# A minibinder against a Pseudoalteromonas Fis family regulator

The starting design is a 67-residue minibinder that lays its first strand alongside a strand of its target, a Fis family transcriptional regulator from Pseudoalteromonas. All structures and binding effects described here are computed, not measured.

Target sequence: MTKTQKLRDKKIRHALTTACESIKHSYPGFAYLTHTIDFKNETKSLKVKCYFEDDTAYHESETHFTQIINIITAELGKINLPIAAKQISFLVD

Starting design: SEAFGFYLGRELTPREMIRLFIEYFIRYLELREMLKNASGEEAEEIEREIRKARRRMSPLVEELKNQ

The binder's Ser1, Ala3, Gly5 and Tyr7 pair through backbone hydrogen bonds with target Phe39, Ile37, His35 and Leu33. On the binder's second helix, Lys52, Arg55 and Arg56 meet an acidic patch formed by target Glu53 and Asp93.

## Tyrosine in place of Glu2, serine in place of Gly5, isoleucine in place of Tyr7

In the binder's strand, Glu2 lies against the like-charged target Asp38 and Gly5 pairs with target His35. Tyr7 spreads over target Arg13, Leu16, Thr17, Cys20, Leu33 and His35.

The verdict on these replacements is reduced predicted binding. No reliable bound structure emerges, so the cause remains open.

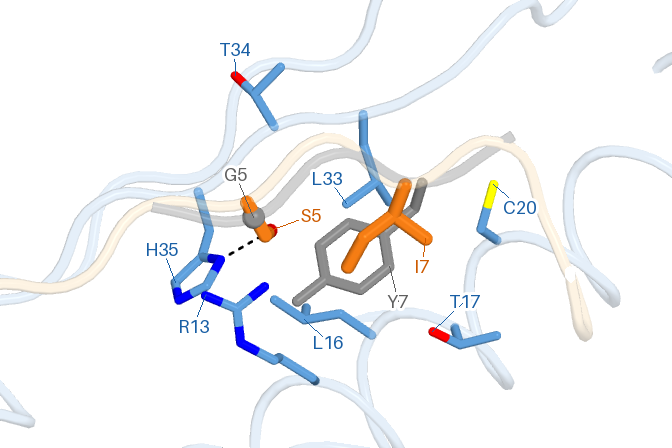
Isoleucine in place of Tyr7 and serine in place of Gly5 near target Leu33 and His35, with old side chains gray, new ones orange and target residues blue. Dashes in these pictures mark polar contacts in a single prediction; some don't hold up in repeat predictions, and the text doesn't count them.

## Isoleucine in place of Glu2, serine in place of Glu63, alanine in place of Lys65

Glu2 rests on target Asp38. In the binder's second helix, Glu63 forms a salt bridge with target Arg13, while Lys65 has no lasting partner.

This mutant is predicted to bind about as tightly as the starting design. Ile2 still touches Asp38, binder Phe4 reaches target Thr36, and the salt bridge disappears. Relief of charge repulsion may offset that loss.

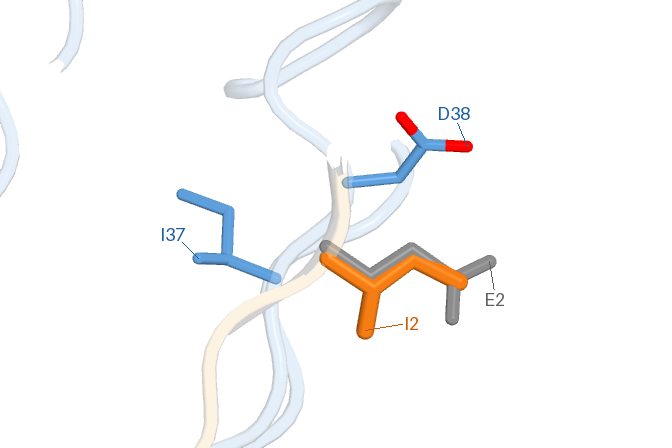
Isoleucine in place of Glu2, beside target Ile37 and Asp38.

## Proline in place of Arg10

Arg10, in the loop after the binder's strand, only grazes target Glu21. When it comes to proline here, modelled binding stays where it was. Pro10 grazes the same residue, suggesting that the arginine contributes little.

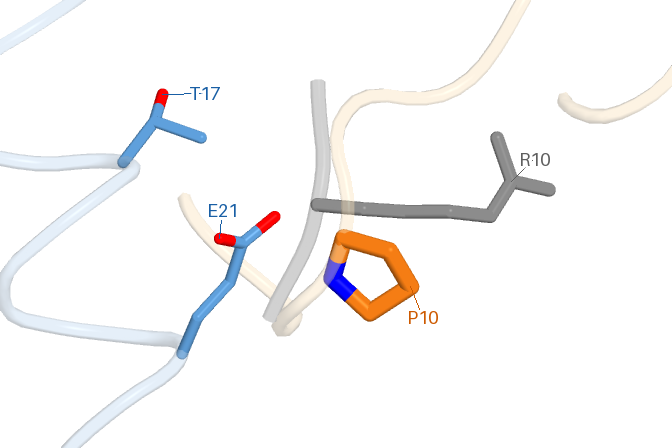
Proline in place of Arg10, near target Thr17 and Glu21.

## Tyrosine in place of Glu11

Glu11, in the same loop, brushes target Thr17. With tyrosine here, the interaction is expected to be essentially unaffected. The ring only skims target Glu21, probably burying too little surface to matter.

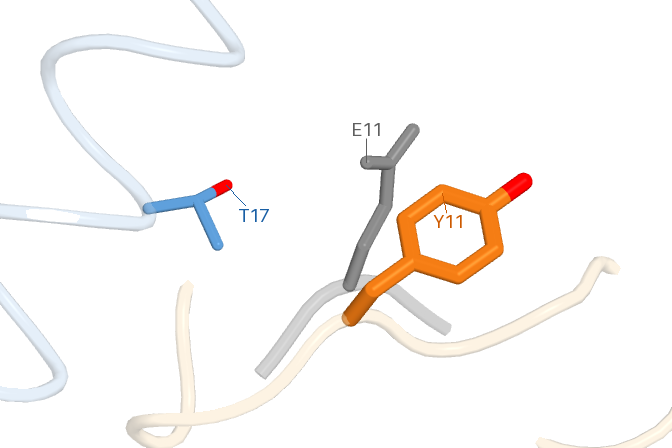
Tyrosine in place of Glu11, near target Thr17.

## Alanine in place of Tyr7, tryptophan in place of Arg55, histidine in place of Asn66

Tyr7 spans the target's helix and strand, Arg55 forms a salt bridge with target Asp93, and Asn66 makes no persistent contact.

The computed verdict is greatly reduced binding, with no dependable placement of the binder. Losing both ring packing and a charge pair is a plausible cause.

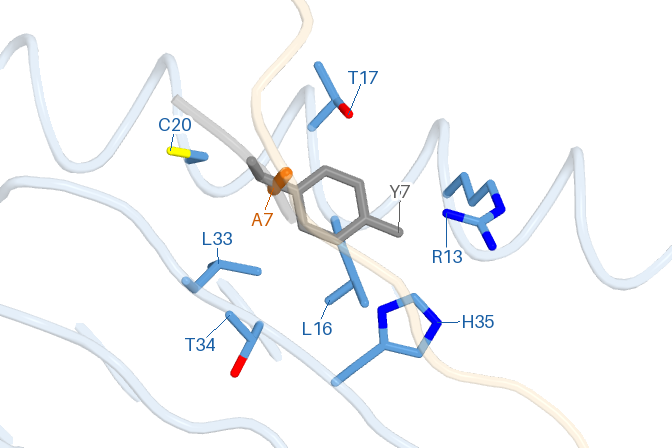
Alanine in place of Tyr7, near target Leu16, Thr17 and Leu33.

## Asparagine in place of Tyr7

Besides packing broadly, Tyr7 hydrogen-bonds to target His35. The asparagine mutant is predicted to bind more tightly than the starting design and becomes the best design so far.

Asn7 keeps the backbone pairing with target Leu33 and adds a hydrogen bond to target Thr17, lying against both. It touches less of the target than tyrosine does, so a compact amide with a polar partner may suit this site better than a bulky ring.

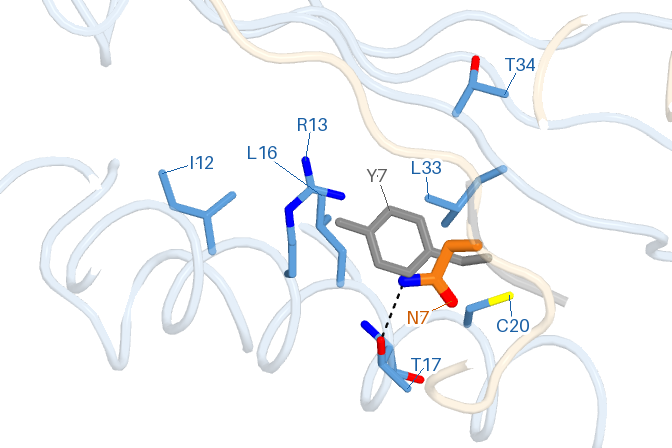
Asparagine in place of Tyr7, near target Thr17 and Leu33.

## Threonine in place of Ala3, tyrosine in place of Leu8, asparagine in place of Glu11

Ala3 pairs with target Ile37 and touches target Phe39. In the binder's loop, Leu8 now makes a backbone hydrogen bond to target Lys24, and Glu11 rests on target Thr17.

With these replacements, predicted binding gets much worse, and the complex cannot be modelled with confidence. Larger side chains at positions 3 and 8 may crowd the interface, though neither is tested alone.

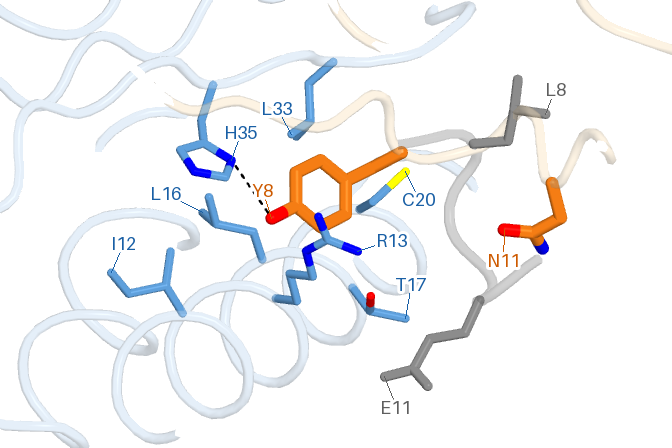
Tyrosine in place of Leu8 and asparagine in place of Glu11, near target Thr17 and Cys20.

## Tyrosine in place of both Ser1 and Glu2, glutamine in place of Phe4

Ser1 hydrogen-bonds to target Gln5 and Phe39, Glu2 abuts target Asp38, and Phe4 leans on target Thr34.

In this mutant, the modelled interaction is strongly favoured, and all three replacements are carried forward. Tyr1 lies against target Phe39 and Tyr2 against target Thr36, while Gln4 retains a backbone hydrogen bond to target Arg13. Binder Arg55 gains hydrogen bonds to target Tyr32 and Tyr51, although bonds to target Glu53 are lost. New packing and less charge repulsion may both help, but no single replacement can be credited.

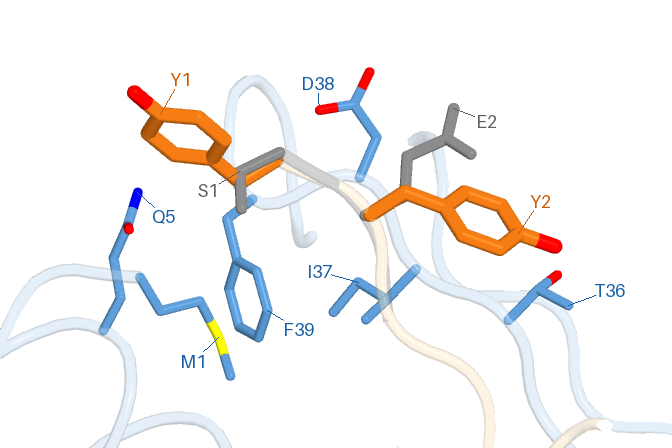
Tyrosine in place of Ser1 and Glu2, near target Thr36, Asp38 and Phe39.

## Serine in place of both Tyr1 and Gly5, tyrosine in place of Asn7

Tyr1 touches target Phe39, Gly5 pairs with target His35, and Asn7 bonds to target Thr17.

The verdict is sharply reduced predicted binding. Tyr7 regains its broad packing and Ser5 bonds to target Arg13, but the hydrogen bonds to target Thr17, Lys24 and Tyr32 vanish. Given the earlier single replacement, losing Asn7 probably explains part of the decline.

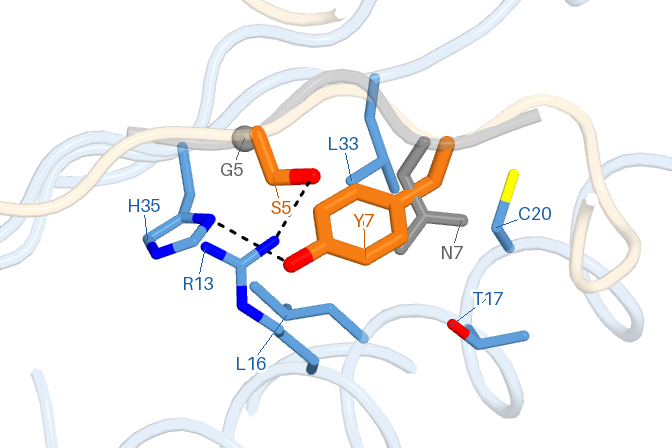
Tyrosine in place of Asn7 and serine in place of Gly5, near target Arg13, Thr17 and His35.

## Glutamate in place of Gly9

Gly9, in the binder's loop, lightly touches target Thr17, Cys20 and Glu21. The glutamate mutant is expected to bind less tightly than the best design so far.

Glu9 forms a salt bridge with target Lys24 but also presses against the acidic Glu21. Binder Asn7 trades Thr17 for other partners, and binder Leu8 loses its bond to Lys24. The new charge pair apparently does not repay this disturbance.

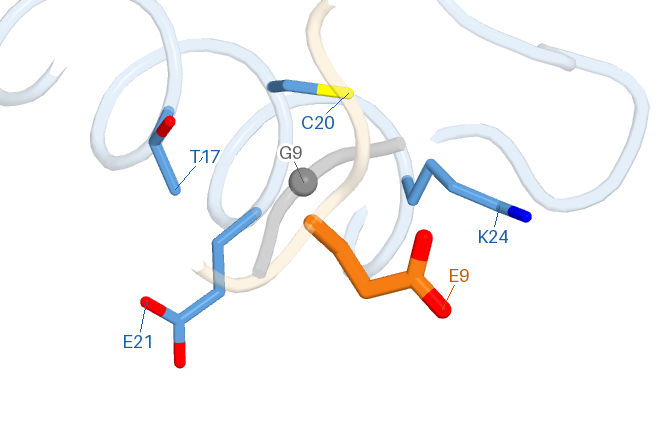
Glutamate in place of Gly9, near target Glu21 and Lys24.

## Serine in place of Tyr1, lysine in place of Arg10, phenylalanine in place of Pro59

Tyr1 rests on target Phe39 and Arg10 grazes target Thr17. Pro59, in the binder's second helix, has no stable contact.

When it comes to this combination, computed binding gets better, and the replacements are kept. Phe59 settles against target Tyr32 and Thr34, Ser1 touches target Lys40, and binder Lys52 and Arg56 regain their bonds to target Glu53. Aromatic packing and removal of a proline from a helix are plausible reasons, though Phe59 is not tested alone.

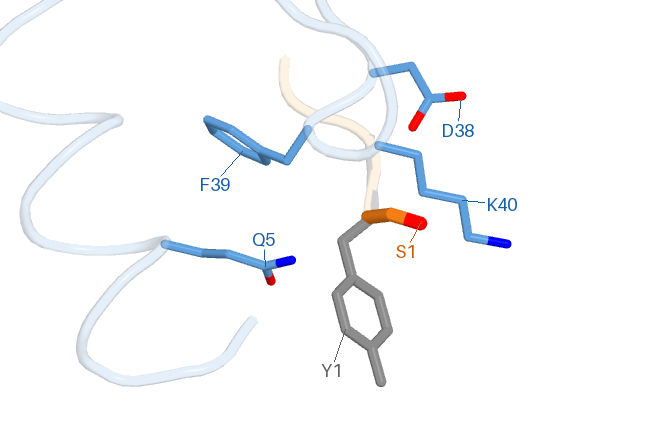
Serine in place of Tyr1, near target Phe39 and Lys40.

## Threonine in place of Asn7, asparagine in place of Lys10, valine in place of Arg56

Asn7 bonds to target Thr17, which Lys10 merely brushes. Arg56 lies on target Tyr32 and forms salt bridges with target Glu53 and Asp93.

Under these replacements, the predicted interaction is strongly disfavoured, and no trustworthy complex results. Valine cannot form salt bridges, and threonine may be too short to stand in for the amide.

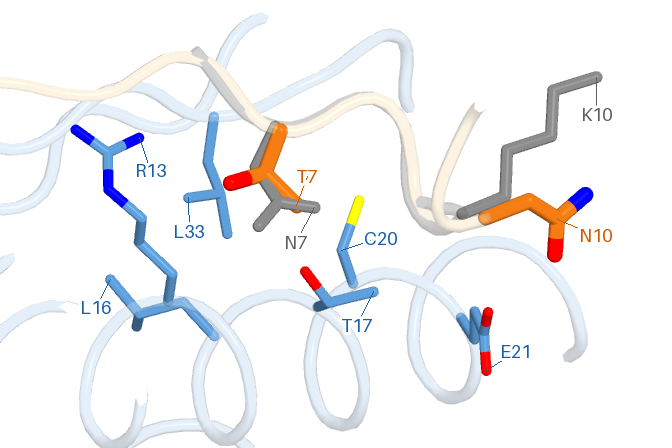
Threonine in place of Asn7 and asparagine in place of Lys10, near target Thr17 and Glu21.

## Serine in place of Tyr2, asparagine in place of Phe6, methionine in place of Lys52

Tyr2 now hydrogen-bonds to target Asp38, and Phe6 rests on target Tyr32. Lys52 touches target Asp93 and bonds to the backbone of target Glu53.

The modelled verdict is far weaker binding, with the binder's position uncertain. The loss of aromatic packing and of charge at the acidic patch could each contribute.

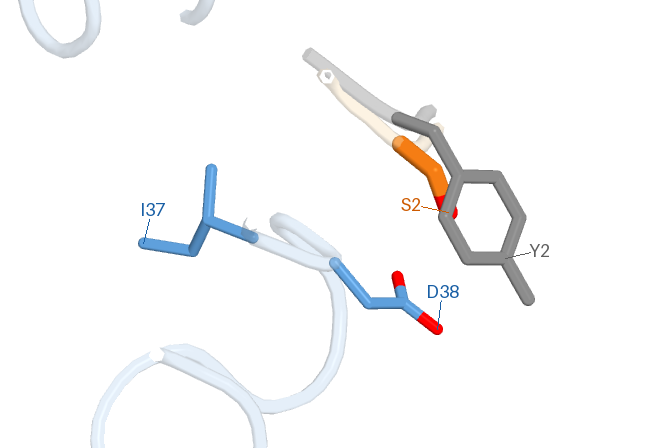
Serine in place of Tyr2, beside target Ile37 and Asp38.

## Isoleucine in place of Tyr2

Tyr2 both touches and hydrogen-bonds to target Asp38. The isoleucine mutant is predicted to bind about as tightly as the best design so far, which keeps Tyr2. Ile2 preserves the packing without the hydrogen bond, suggesting that this bond is dispensable.

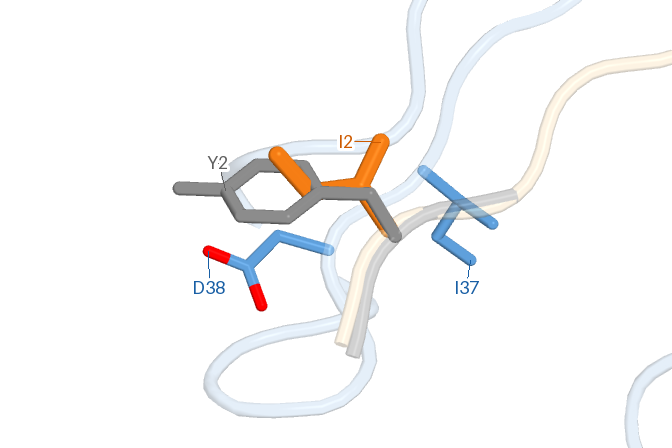
Isoleucine in place of Tyr2, beside target Ile37 and Asp38.

## Phenylalanine in place of Asn7, histidine in place of Arg55, aspartate in place of Asn66

Asn7 bonds to target Thr17, Arg55 pairs with target Asp93, and Asn66 skims target Arg13.

With this combination, predicted binding gets much worse. Phe7 packs broadly and Asp66 forms a salt bridge with Arg13, but His55 hardly reaches Asp93. The lost bonds to Thr17 and Asp93 may outweigh the gains.

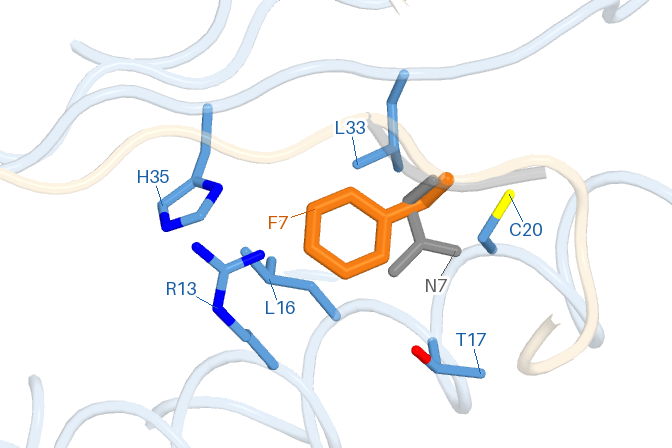
Phenylalanine in place of Asn7, near target Leu16, Thr17 and His35.

## Tyrosine in place of Gly5, alanine in place of Asn7, asparagine in place of Lys52

Gly5 and Asn7 pair with the target's strand, while Lys52 meets its acidic patch.

In this mutant, the computed interaction is heavily disfavoured, leaving no clear binding mode. A ring at position 5 might obstruct strand pairing, and alanine cannot supply the side-chain bond to target Thr17.

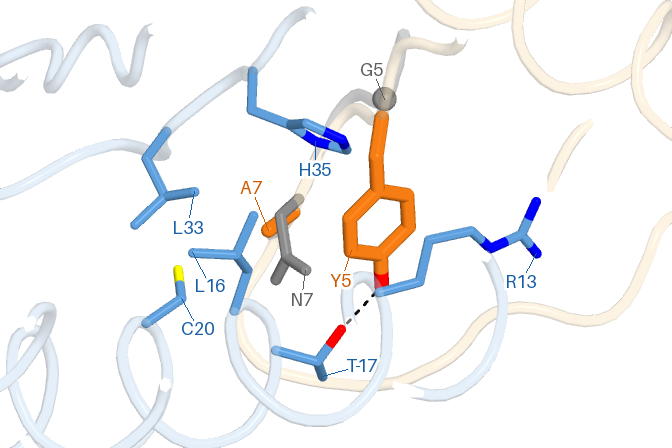
Alanine in place of Asn7 and tyrosine in place of Gly5, near target Thr17, Leu33 and His35.

## Serine in place of Gly9, leucine in place of Lys52, lysine in place of Arg55

Gly9 grazes the target's helix, Lys52 bonds to the backbone of target Glu53, and Arg55 pairs with target Asp93.

The verdict is greatly reduced predicted binding. With no reliable structure, a disturbed loop cannot be distinguished from a poorer fit at the acidic patch.

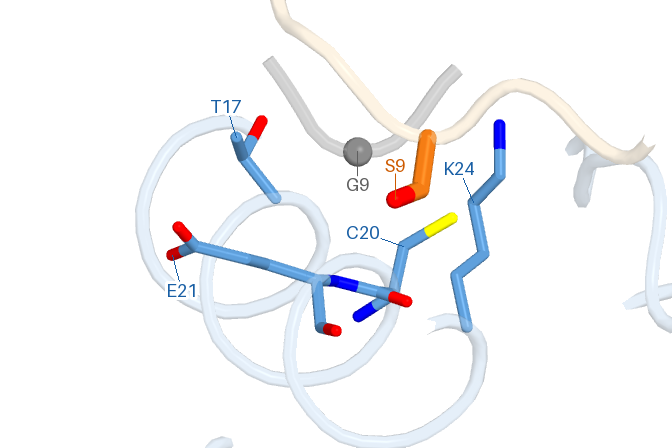
Serine in place of Gly9, overlaid on the earlier design's pose near target Thr17, Cys20, Glu21 and Lys24.

## What this target wants from a binder

The best design overall carries Tyr2, Gln4, Asn7, Lys10 and Phe59. Its interface is modelled with confidence, and its predicted binding is far better than that of the starting design.

Final design: SYAQGFNLGKELTPREMIRLFIEYFIRYLELREMLKNASGEEAEEIEREIRKARRRMSFLVEELKNQ

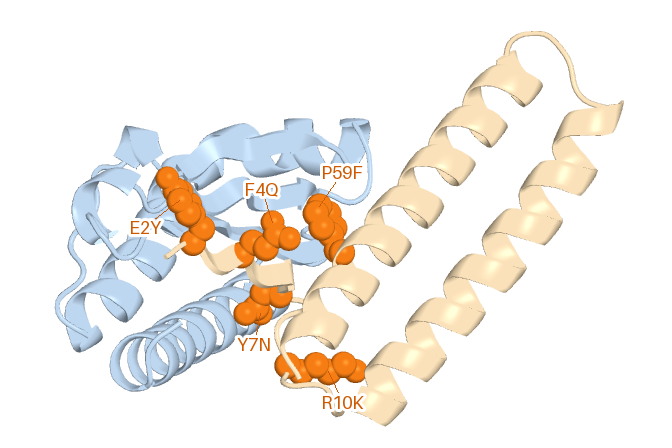
The final complex, with the target pale blue, the binder pale orange and side chains that differ from the start as orange spheres.

The predictions favour a binder strand paired with the target's through positions 1, 3, 5 and 7. The clearest preference is asparagine over tyrosine at position 7, within reach of target Thr17. Position 2 accepts tyrosine or isoleucine beside target Asp38, and loop positions 10 and 11 appear tolerant.

Evidence from combined replacements is less direct. It favours small residues at binder positions 3 and 5, aromatic rings at 6 and 59 against target Tyr32, and the basic Lys52, Arg55 and Arg56 facing target Glu53 and Asp93.

The predictions argue against glutamate in place of Gly9, against stripping charge from that basic cluster, and against trading the amide at position 7 for a ring merely because it touches more of the target.